Side-chain edits in a nanobody directed at a DUF1905 protein

The starting design was a nanobody (VHH) modelled against a DUF1905 domain-containing protein from Nocardioides, with its CDRs and part of its framework resting on a patch of strands and loops. All structures and effects on binding described here were computed, and none was measured. Residues are numbered sequentially along each chain, not by an antibody scheme.

Target sequence: MESAAAGGEPDGGGTWEFEAEPWPYETGSWVFVTLPEDVDEEVRLLSGPRRGFGSVRVEVSCGSSTWSTSVFPSADGFVLPLKAAVRRAELLEVGSPARFTLRLL

Starting design: QVQLQESGGGLVQAGGSLRLSCAASGNTSSIDALGWYRQAPGKEREFVAAILGPGITNYADSVKGRFTISRDNAKNTVYLQMNSLKPEDTAVYYCASEDGRYWGQGTQVTVSS

Structure prediction before any mutation:
């Protein structure tokens, strides 16, 4: 049996594509998407035991934007914050589904 | 470029309460999440609670139901309300950023039986 370095990457680099609808936290400037249930379950499985704040480091792509951030645990699953700069660049609007690619770091 | 300053520690009897504060200053726009760790003498540092943005929270199992983390964005300050304190909560409490780049100097909490 080959190590992952020889026959494939062992690094736990899960990658997912999904659609999600941005939602605002209360009336403030914070906007999030919630990971769909199936993506949430796989991120929990592949990221291993919770460390630090319980968040998971990820690289996210949407349209032409790619950035690194964390998804955070919440009662409804992991949430992904959407920064104002990314929202402006990709015309992300509350209530309008968008497509994201998420990769474990 | 970010400074974190804890306050509010002290000596309290078991069953009592304390409220810790973590004031953030400097270029705080780069900080999405802040949280608390604690370290008792001779023990590993452990996670206590964290808050993302205006109010997404996560807690260690050992403090759920007793501690509440919150923030006041106008003051760039995060709070840890600690109720029903036990002697095993005795530790130095540190405010920290999620990525571990910024840490406060710590504030001592001592809970006497």
């Amino acid at each position: 049996m080959e190590s992952a370095a020889a026959g494939g990457e062992p690094d736990g680099g899960g990658t997912w594509e999904f659609e999600a609808e941005p939602w605002p936290y209360e009336t403030g400037s914070w906007v999030f998407v919630t990971l769909p249930e199936d993506v949430d379950e796989e991120v929990r499985l592949l990221s291993g035991p919770r460390r630090g704040f319980g968040s998971v480091r990820v690289e996210v792509s949407c349209g032409s934007s790619t950035w690194s951030t964390s998804v955070f645990p919440s009662a409804d699953g992991f949430v992904l914050p959407l920064k104002a700069a990314v929202r402006r660049a990709e015309l992300l609007e509350v209530g309008s589904p968008a497509r994201f690619t998420l990769r474990l770091l | 470029q970010v400074q974190l300053q804890e306050s509010g520690g002290g000596l309290v009897q078991a069953g009592g309460s304390l409220r810790l504060s973590c004031a953030a200053s400097g270029n705080t726009s780069s900080i999405d999440a802040l949280g608390w760790y604690r370290q008792a003498p001779g023990k590993e540092r452990e996670f206590v609670a964290a808050i993302l943005g205006p109010g997404i929270t996560n807690y260690a199992d050992s403090v759920k139901g007793r501690f509440t983390i919150s923030r006041d964005n106008a003051k760039n300050t995060v709070y840890l309300q600690m109720n029903s304190l036990k002697p095993e909560d005795t530790a130095v409490y540190y405010c920290a950023s999620e990525d571990g780049r910024y840490w406060g100097q710590g504030t001592q909490v001592t809970v006497s039986s």

The binder's A33, Y37, F47, A50 and E98 gathered around the target's F53, and its N58 hydrogen-bonded to that residue's backbone. Nearby, the binder's L52, P54 and I56 lay across an aromatic surface formed by the target's Y25, W30, F32 and F72. Each variant was compared with the working design, the best obtained up to that point.

The first variant, E98Q, replaced a CDR3 glutamate that lay against the target's F53 and hydrogen-bonded to its S55 and S70. It was expected to reduce affinity sharply. Glutamine still reached F53 but made only a backbone hydrogen bond to S55, suggesting that a neutral amide was a poor stand-in for the carboxylate beside these serines.

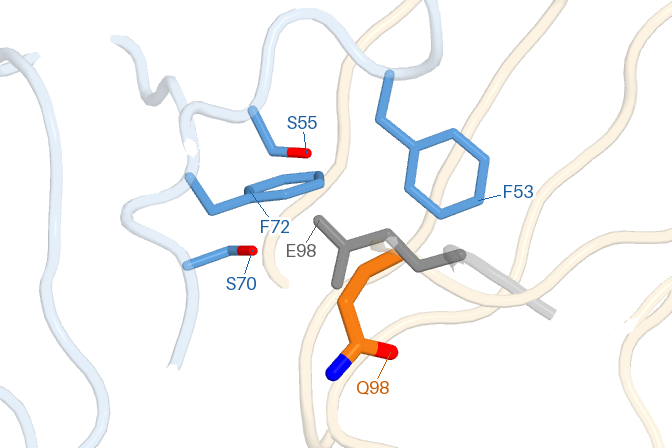
E98Q beside the target's F53, S55, S70 and F72, with the old side chain gray, the new one orange and target residues blue. These views use one predicted model apiece and draw its polar contacts as dashes; a bond that most other predictions lack is treated as absent in the text.

L34K altered a CDR1 leucine that only grazed the target's F53, and was predicted to be very harmful. Lysine packed against F53, but the binder's A33 lost that contact and its D32 left the target's W30 and K83. A charge at this probably inward-facing position may have disturbed the loop.

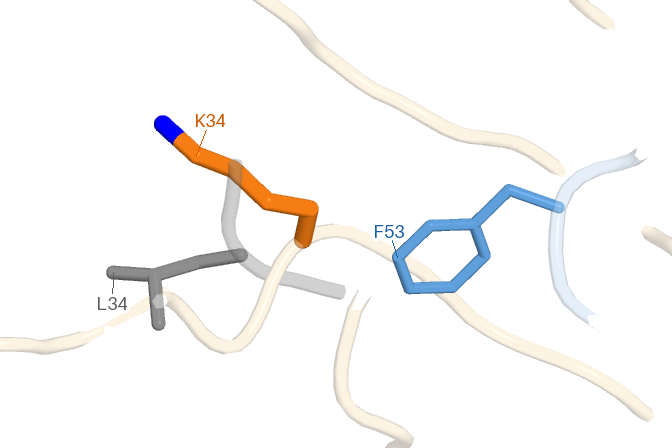
L34K with the target's F53.

D32W/L52M/S97T combined edits in all three CDRs. The aspartate had touched the target's W30 and formed a salt bridge with K83, the leucine had covered W30, F32 and F72, and the serine had brushed F53. Together they were expected to reduce affinity. Tryptophan met W30 and P81, methionine retained only F72, and threonine remained peripheral. The lost contacts may have mattered, although no single edit could be blamed.

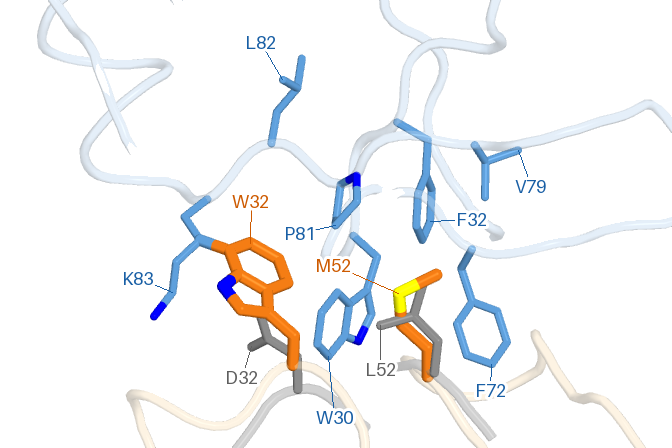
D32W and L52M among the target's W30, F32, F72, P81 and K83.

In CDR2, G53R added a long, charged side chain where glycine had scarcely met the target's W30. The prediction was that this was harmful. Arginine lay against W30, but the binder's D32 lost that residue, F47 lost the target's G52, and E98 lost its bond to the target's S70. Accommodating the arginine seemingly displaced other parts of the interface.

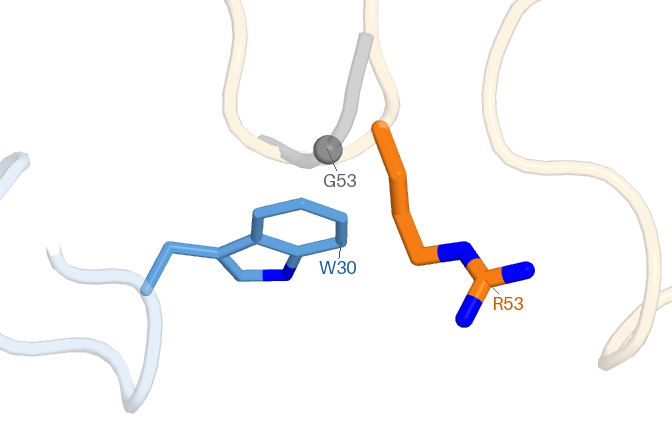
G53R with the target's W30.

G53K/G55S/I56L changed two glycines in slight contact with the target's W30 and Y25, respectively, and an isoleucine resting on its F32. A large reduction in affinity was expected. The complex could not be modelled reliably, so no contacts were available to explain the result.

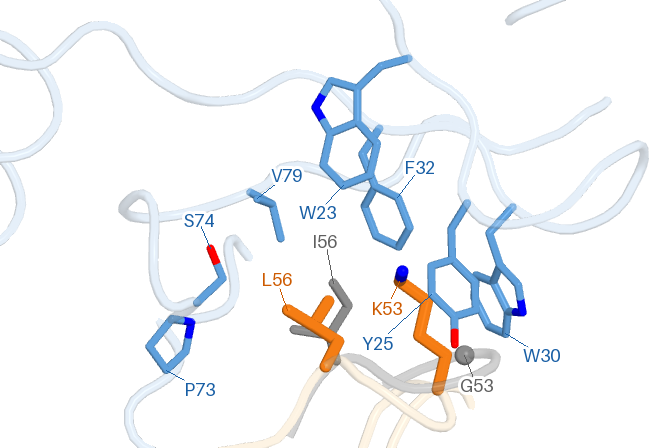
I56L and G53K near the target's Y25, W30, F32 and P73.

D32L removed the aspartate that touched the target's W30 and paired with K83. This edit was predicted to be helpful, and it entered the working design. Leucine gave up the salt bridge but packed on both W30 and P81, which suggested that nonpolar contact was worth more here than the ion pair.

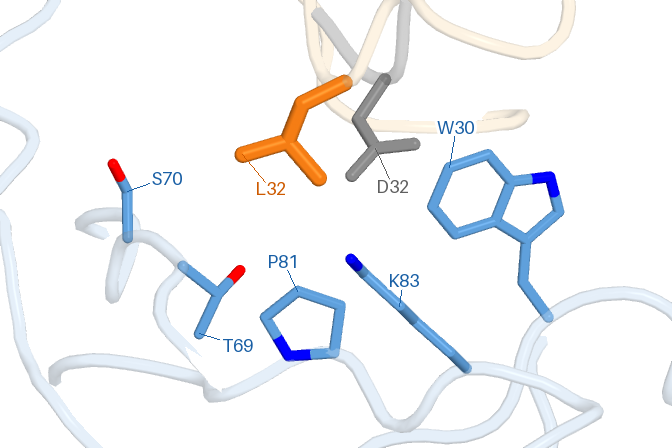
D32L beside the target's W30, P81 and K83.

L32W/L52M/P54F replaced the new leucine, a second leucine then touching the target's F32 and F72, and a proline lying on its Y25 and W30. The combination was expected to enhance affinity and was carried forward. The binder shifted its pose, with tryptophan against the target's Y25, W30, F32 and F72, methionine against F53 and P73, and phenylalanine among W23, Y25, F32, S74 and V79. Broader coverage of the aromatic surface was a likely cause. The same tryptophan and methionine had appeared in a poorer variant, so their value may have depended on the accompanying edits.

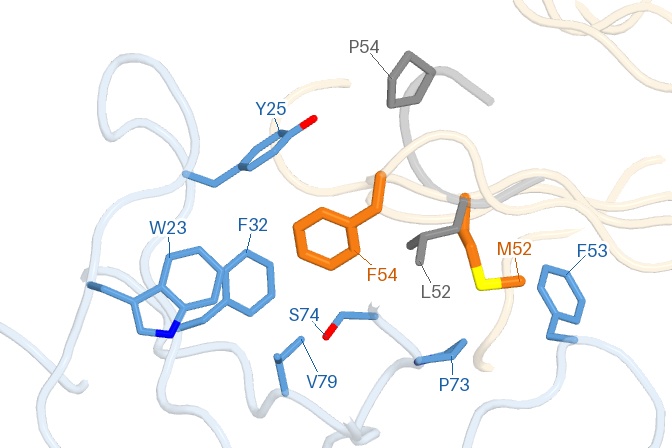
P54F and L52M among the target's W23, Y25, F32, F53, P73, S74 and V79, with the old binder laid onto the new pose.

I31V shortened a CDR1 residue at the fringe of the target's W30. Affinity was expected to fall. Valine was equally marginal, and the binder's M52 and I56 even gained contacts, so the interface offered no clear explanation.

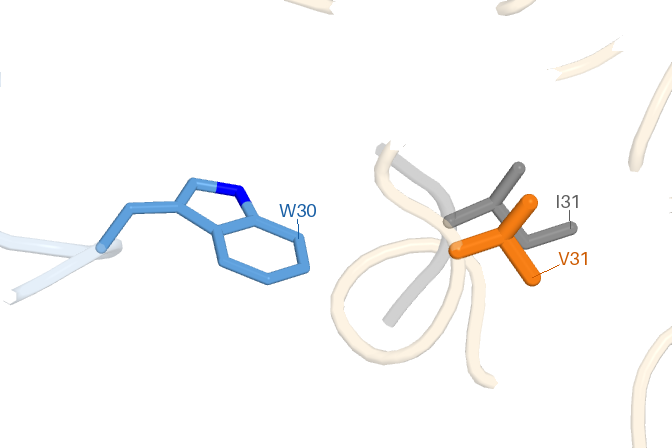
I31V with the target's W30.

I56L, now made alone, rearranged the branching of a side chain that sat on the target's P73. It was predicted to be harmful. Leucine moved to the target's S74, and although the binder's G53 gained a backbone hydrogen bond to the target's Y25, its M52 lost the target's F53 and P73. Isoleucine may have supported its neighbour better.

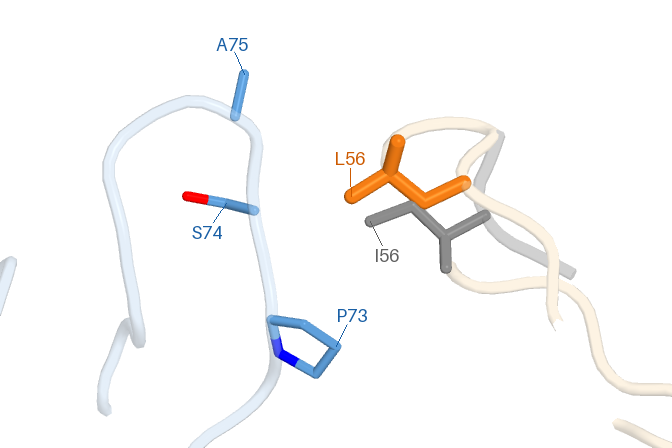
I56L beside the target's P73, S74 and A75.

L34Q put a neutral polar residue in place of the leucine that skirted the target's F53. A steep loss of affinity was expected. Glutamine hardly touched F53 either, and contacts elsewhere changed in both directions. Taken with the lysine variant, this pointed to a need for a hydrophobic residue within the nanobody itself.

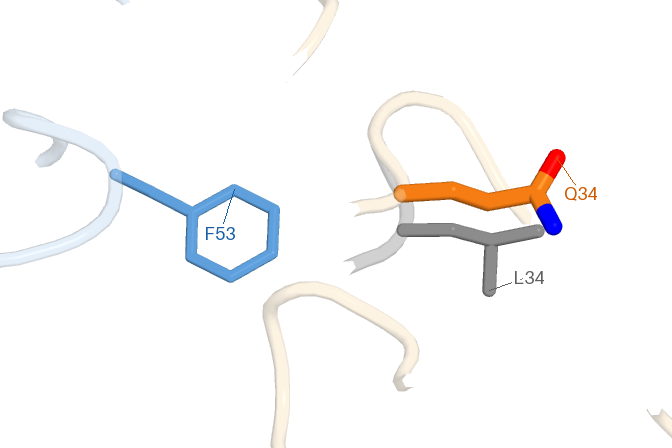
L34Q with the target's F53.

E98Y exchanged the glutamate, by then against the target's F53, S55 and F72 and bonded to S55 and S70, for a phenolic ring. This was predicted to be highly harmful. Tyrosine packed on F53, S70 and F72 without either hydrogen bond, while the binder's F47 lost the target's F53 and its I56 lost P73. The ring, as placed here, apparently did not repay those losses.

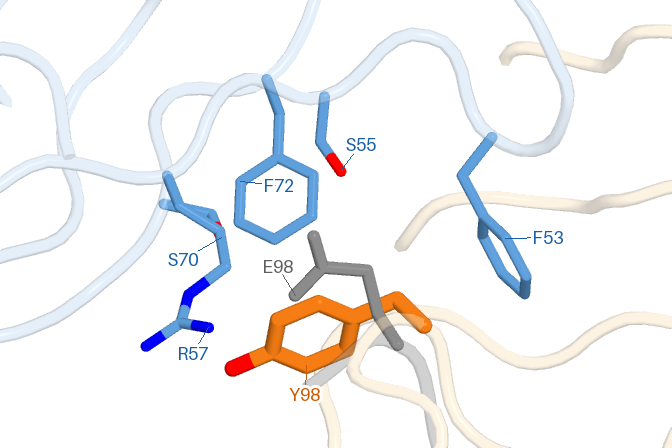
E98Y among the target's F53, S55, R57, S70 and F72.

G53P replaced a glycine that no longer had any consistent contact with the target. Proline was expected to enhance affinity and joined the working design. Its ring settled against the target's W30, F32 and F72, while the binder's W32 traded the target's Y25 and F32 for P81 and K83. Compact and uncharged, unlike the arginine and lysine tried there, proline probably filled a small hollow and may have stiffened CDR2.

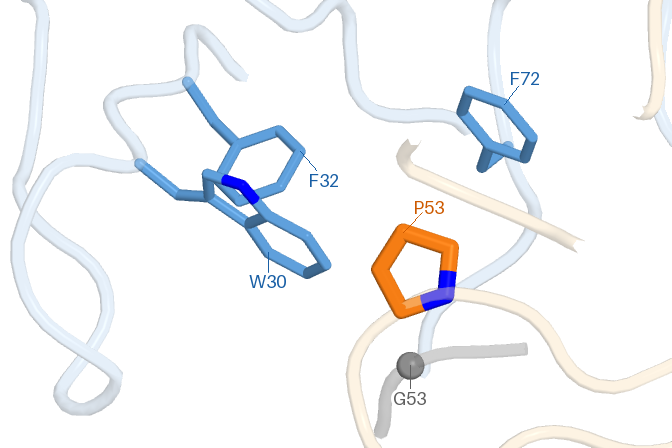
G53P with the target's W30, F32 and F72.

G35D introduced an acid at a glycine lying just within reach of the target's F53. The edit was predicted to be severely harmful. Aspartate found no stable partner, the binder's A33 and Y37 lost the target's F53, and its F47 lost G52. The side chain probably intruded on the pocket that held the target's phenylalanine.

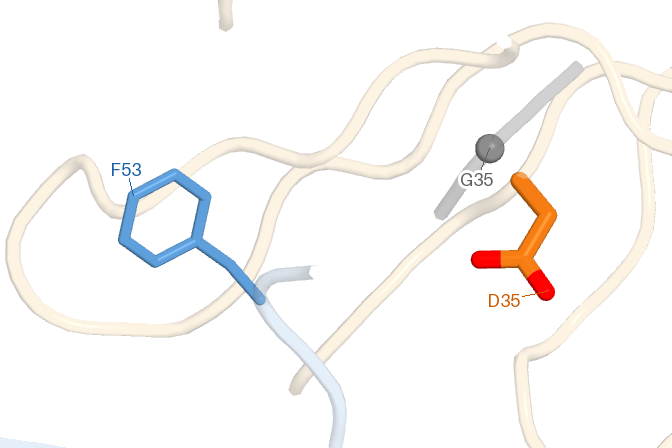
G35D with the target's F53.

E98F removed the glutamate, which had by now added a salt bridge with the target's R57 to its other contacts. It was predicted to be harmless but no improvement, and glutamate was retained. Phenylalanine packed on the target's F53, S70 and F72, while the binder's D99 gained a backbone hydrogen bond to R57 and its I56 reached P73 and S74. These gains may have offset the lost polar bonds. The contrast with tyrosine could reflect either its hydroxyl or the intervening G53P edit.

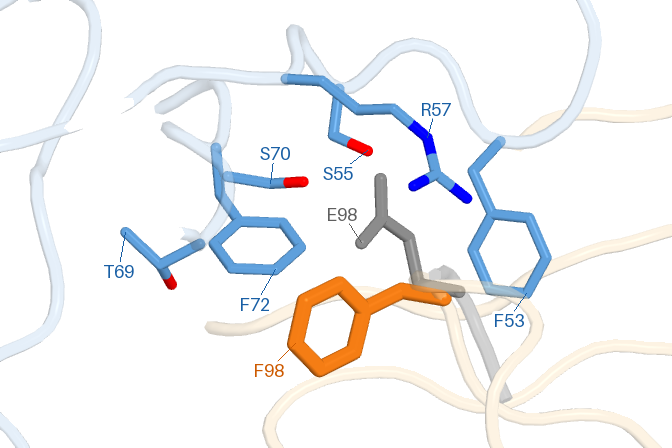
E98F among the target's F53, S55, R57, S70 and F72.

G35W placed the largest side chain at the same glycine bordering the target's F53. It was expected to reduce affinity greatly. The pose shifted, tryptophan made no lasting contact, and the three contacts lost with aspartate disappeared again. Two such different residues having the same effect implied that the pocket needed the space glycine left.

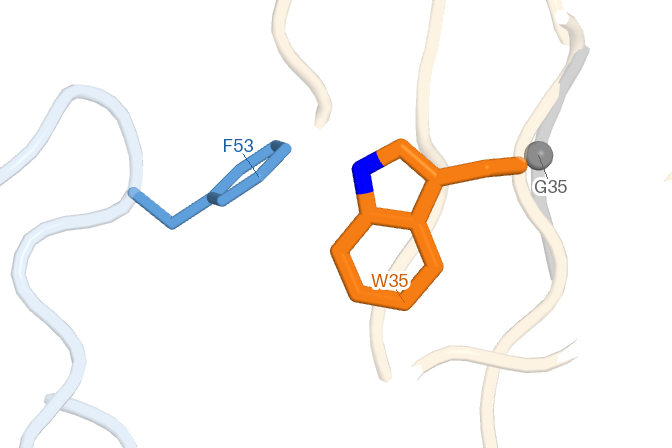
G35W with the target's F53, the old binder laid onto the new pose.

F54S removed the ring that lay among the target's W23, Y25, F32, S74 and V79. Serine was predicted to be very harmful. It hydrogen-bonded to the target's P73 backbone and touched S74, but left the aromatic residues and V79 uncovered. This supported the inference that the phenylalanine was a major anchor.

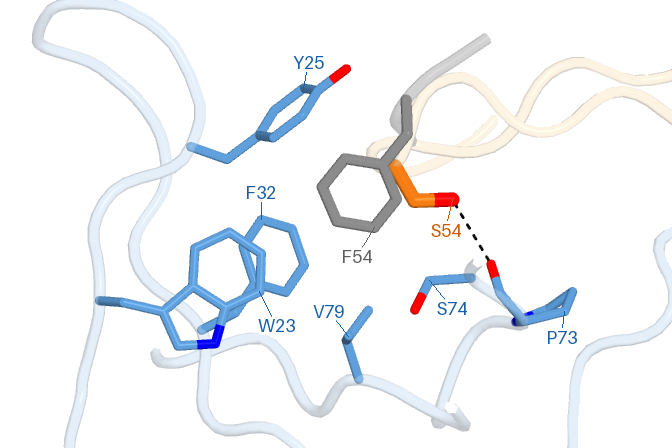
F54S among the target's W23, Y25, F32, P73, S74 and V79.

The best design overall carried D32W/L52M/G53P/P54F relative to the start. Its interface was modelled with confidence, and it was expected to have greatly enhanced affinity.

Final design: QVQLQESGGGLVQAGGSLRLSCAASGNTSSIWALGWYRQAPGKEREFVAAIMPFGITNYADSVKGRFTISRDNAKNTVYLQMNSLKPEDTAVYYCASEDGRYWGQGTQVTVSS

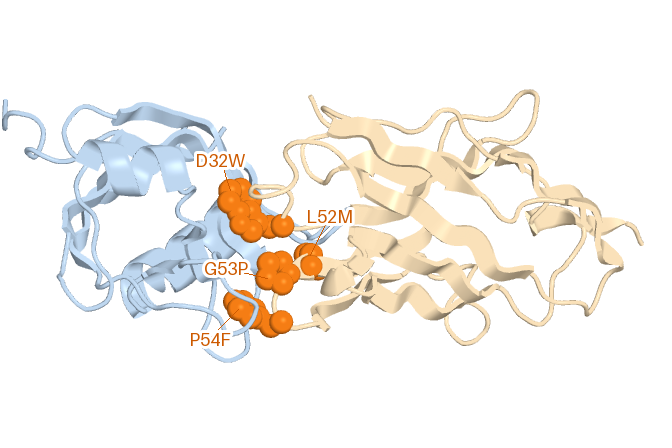
The whole final complex, with the target pale blue, the binder pale orange and the side chains that differ from the start as orange spheres.

Taken together, the predictions favored a binder that enclosed the target's F53 with A33, Y37, F47 and A50, keeping glycine at position 35 and leucine at 34. Over the target's neighbouring aromatic surface they favored nonpolar side chains, above all phenylalanine at binder position 54 and compact proline at 53, with tryptophan at 32 and methionine at 52 in that setting. At binder position 98, glutamate suited the target's S55, S70 and R57, and phenylalanine was the only comparable alternative tried. They disfavored polar residues at binder position 34, added bulk or charge at 35, long basic side chains at 53, serine at 54, glutamine or tyrosine at 98, and even conservative replacement of the isoleucines at 31 and 56.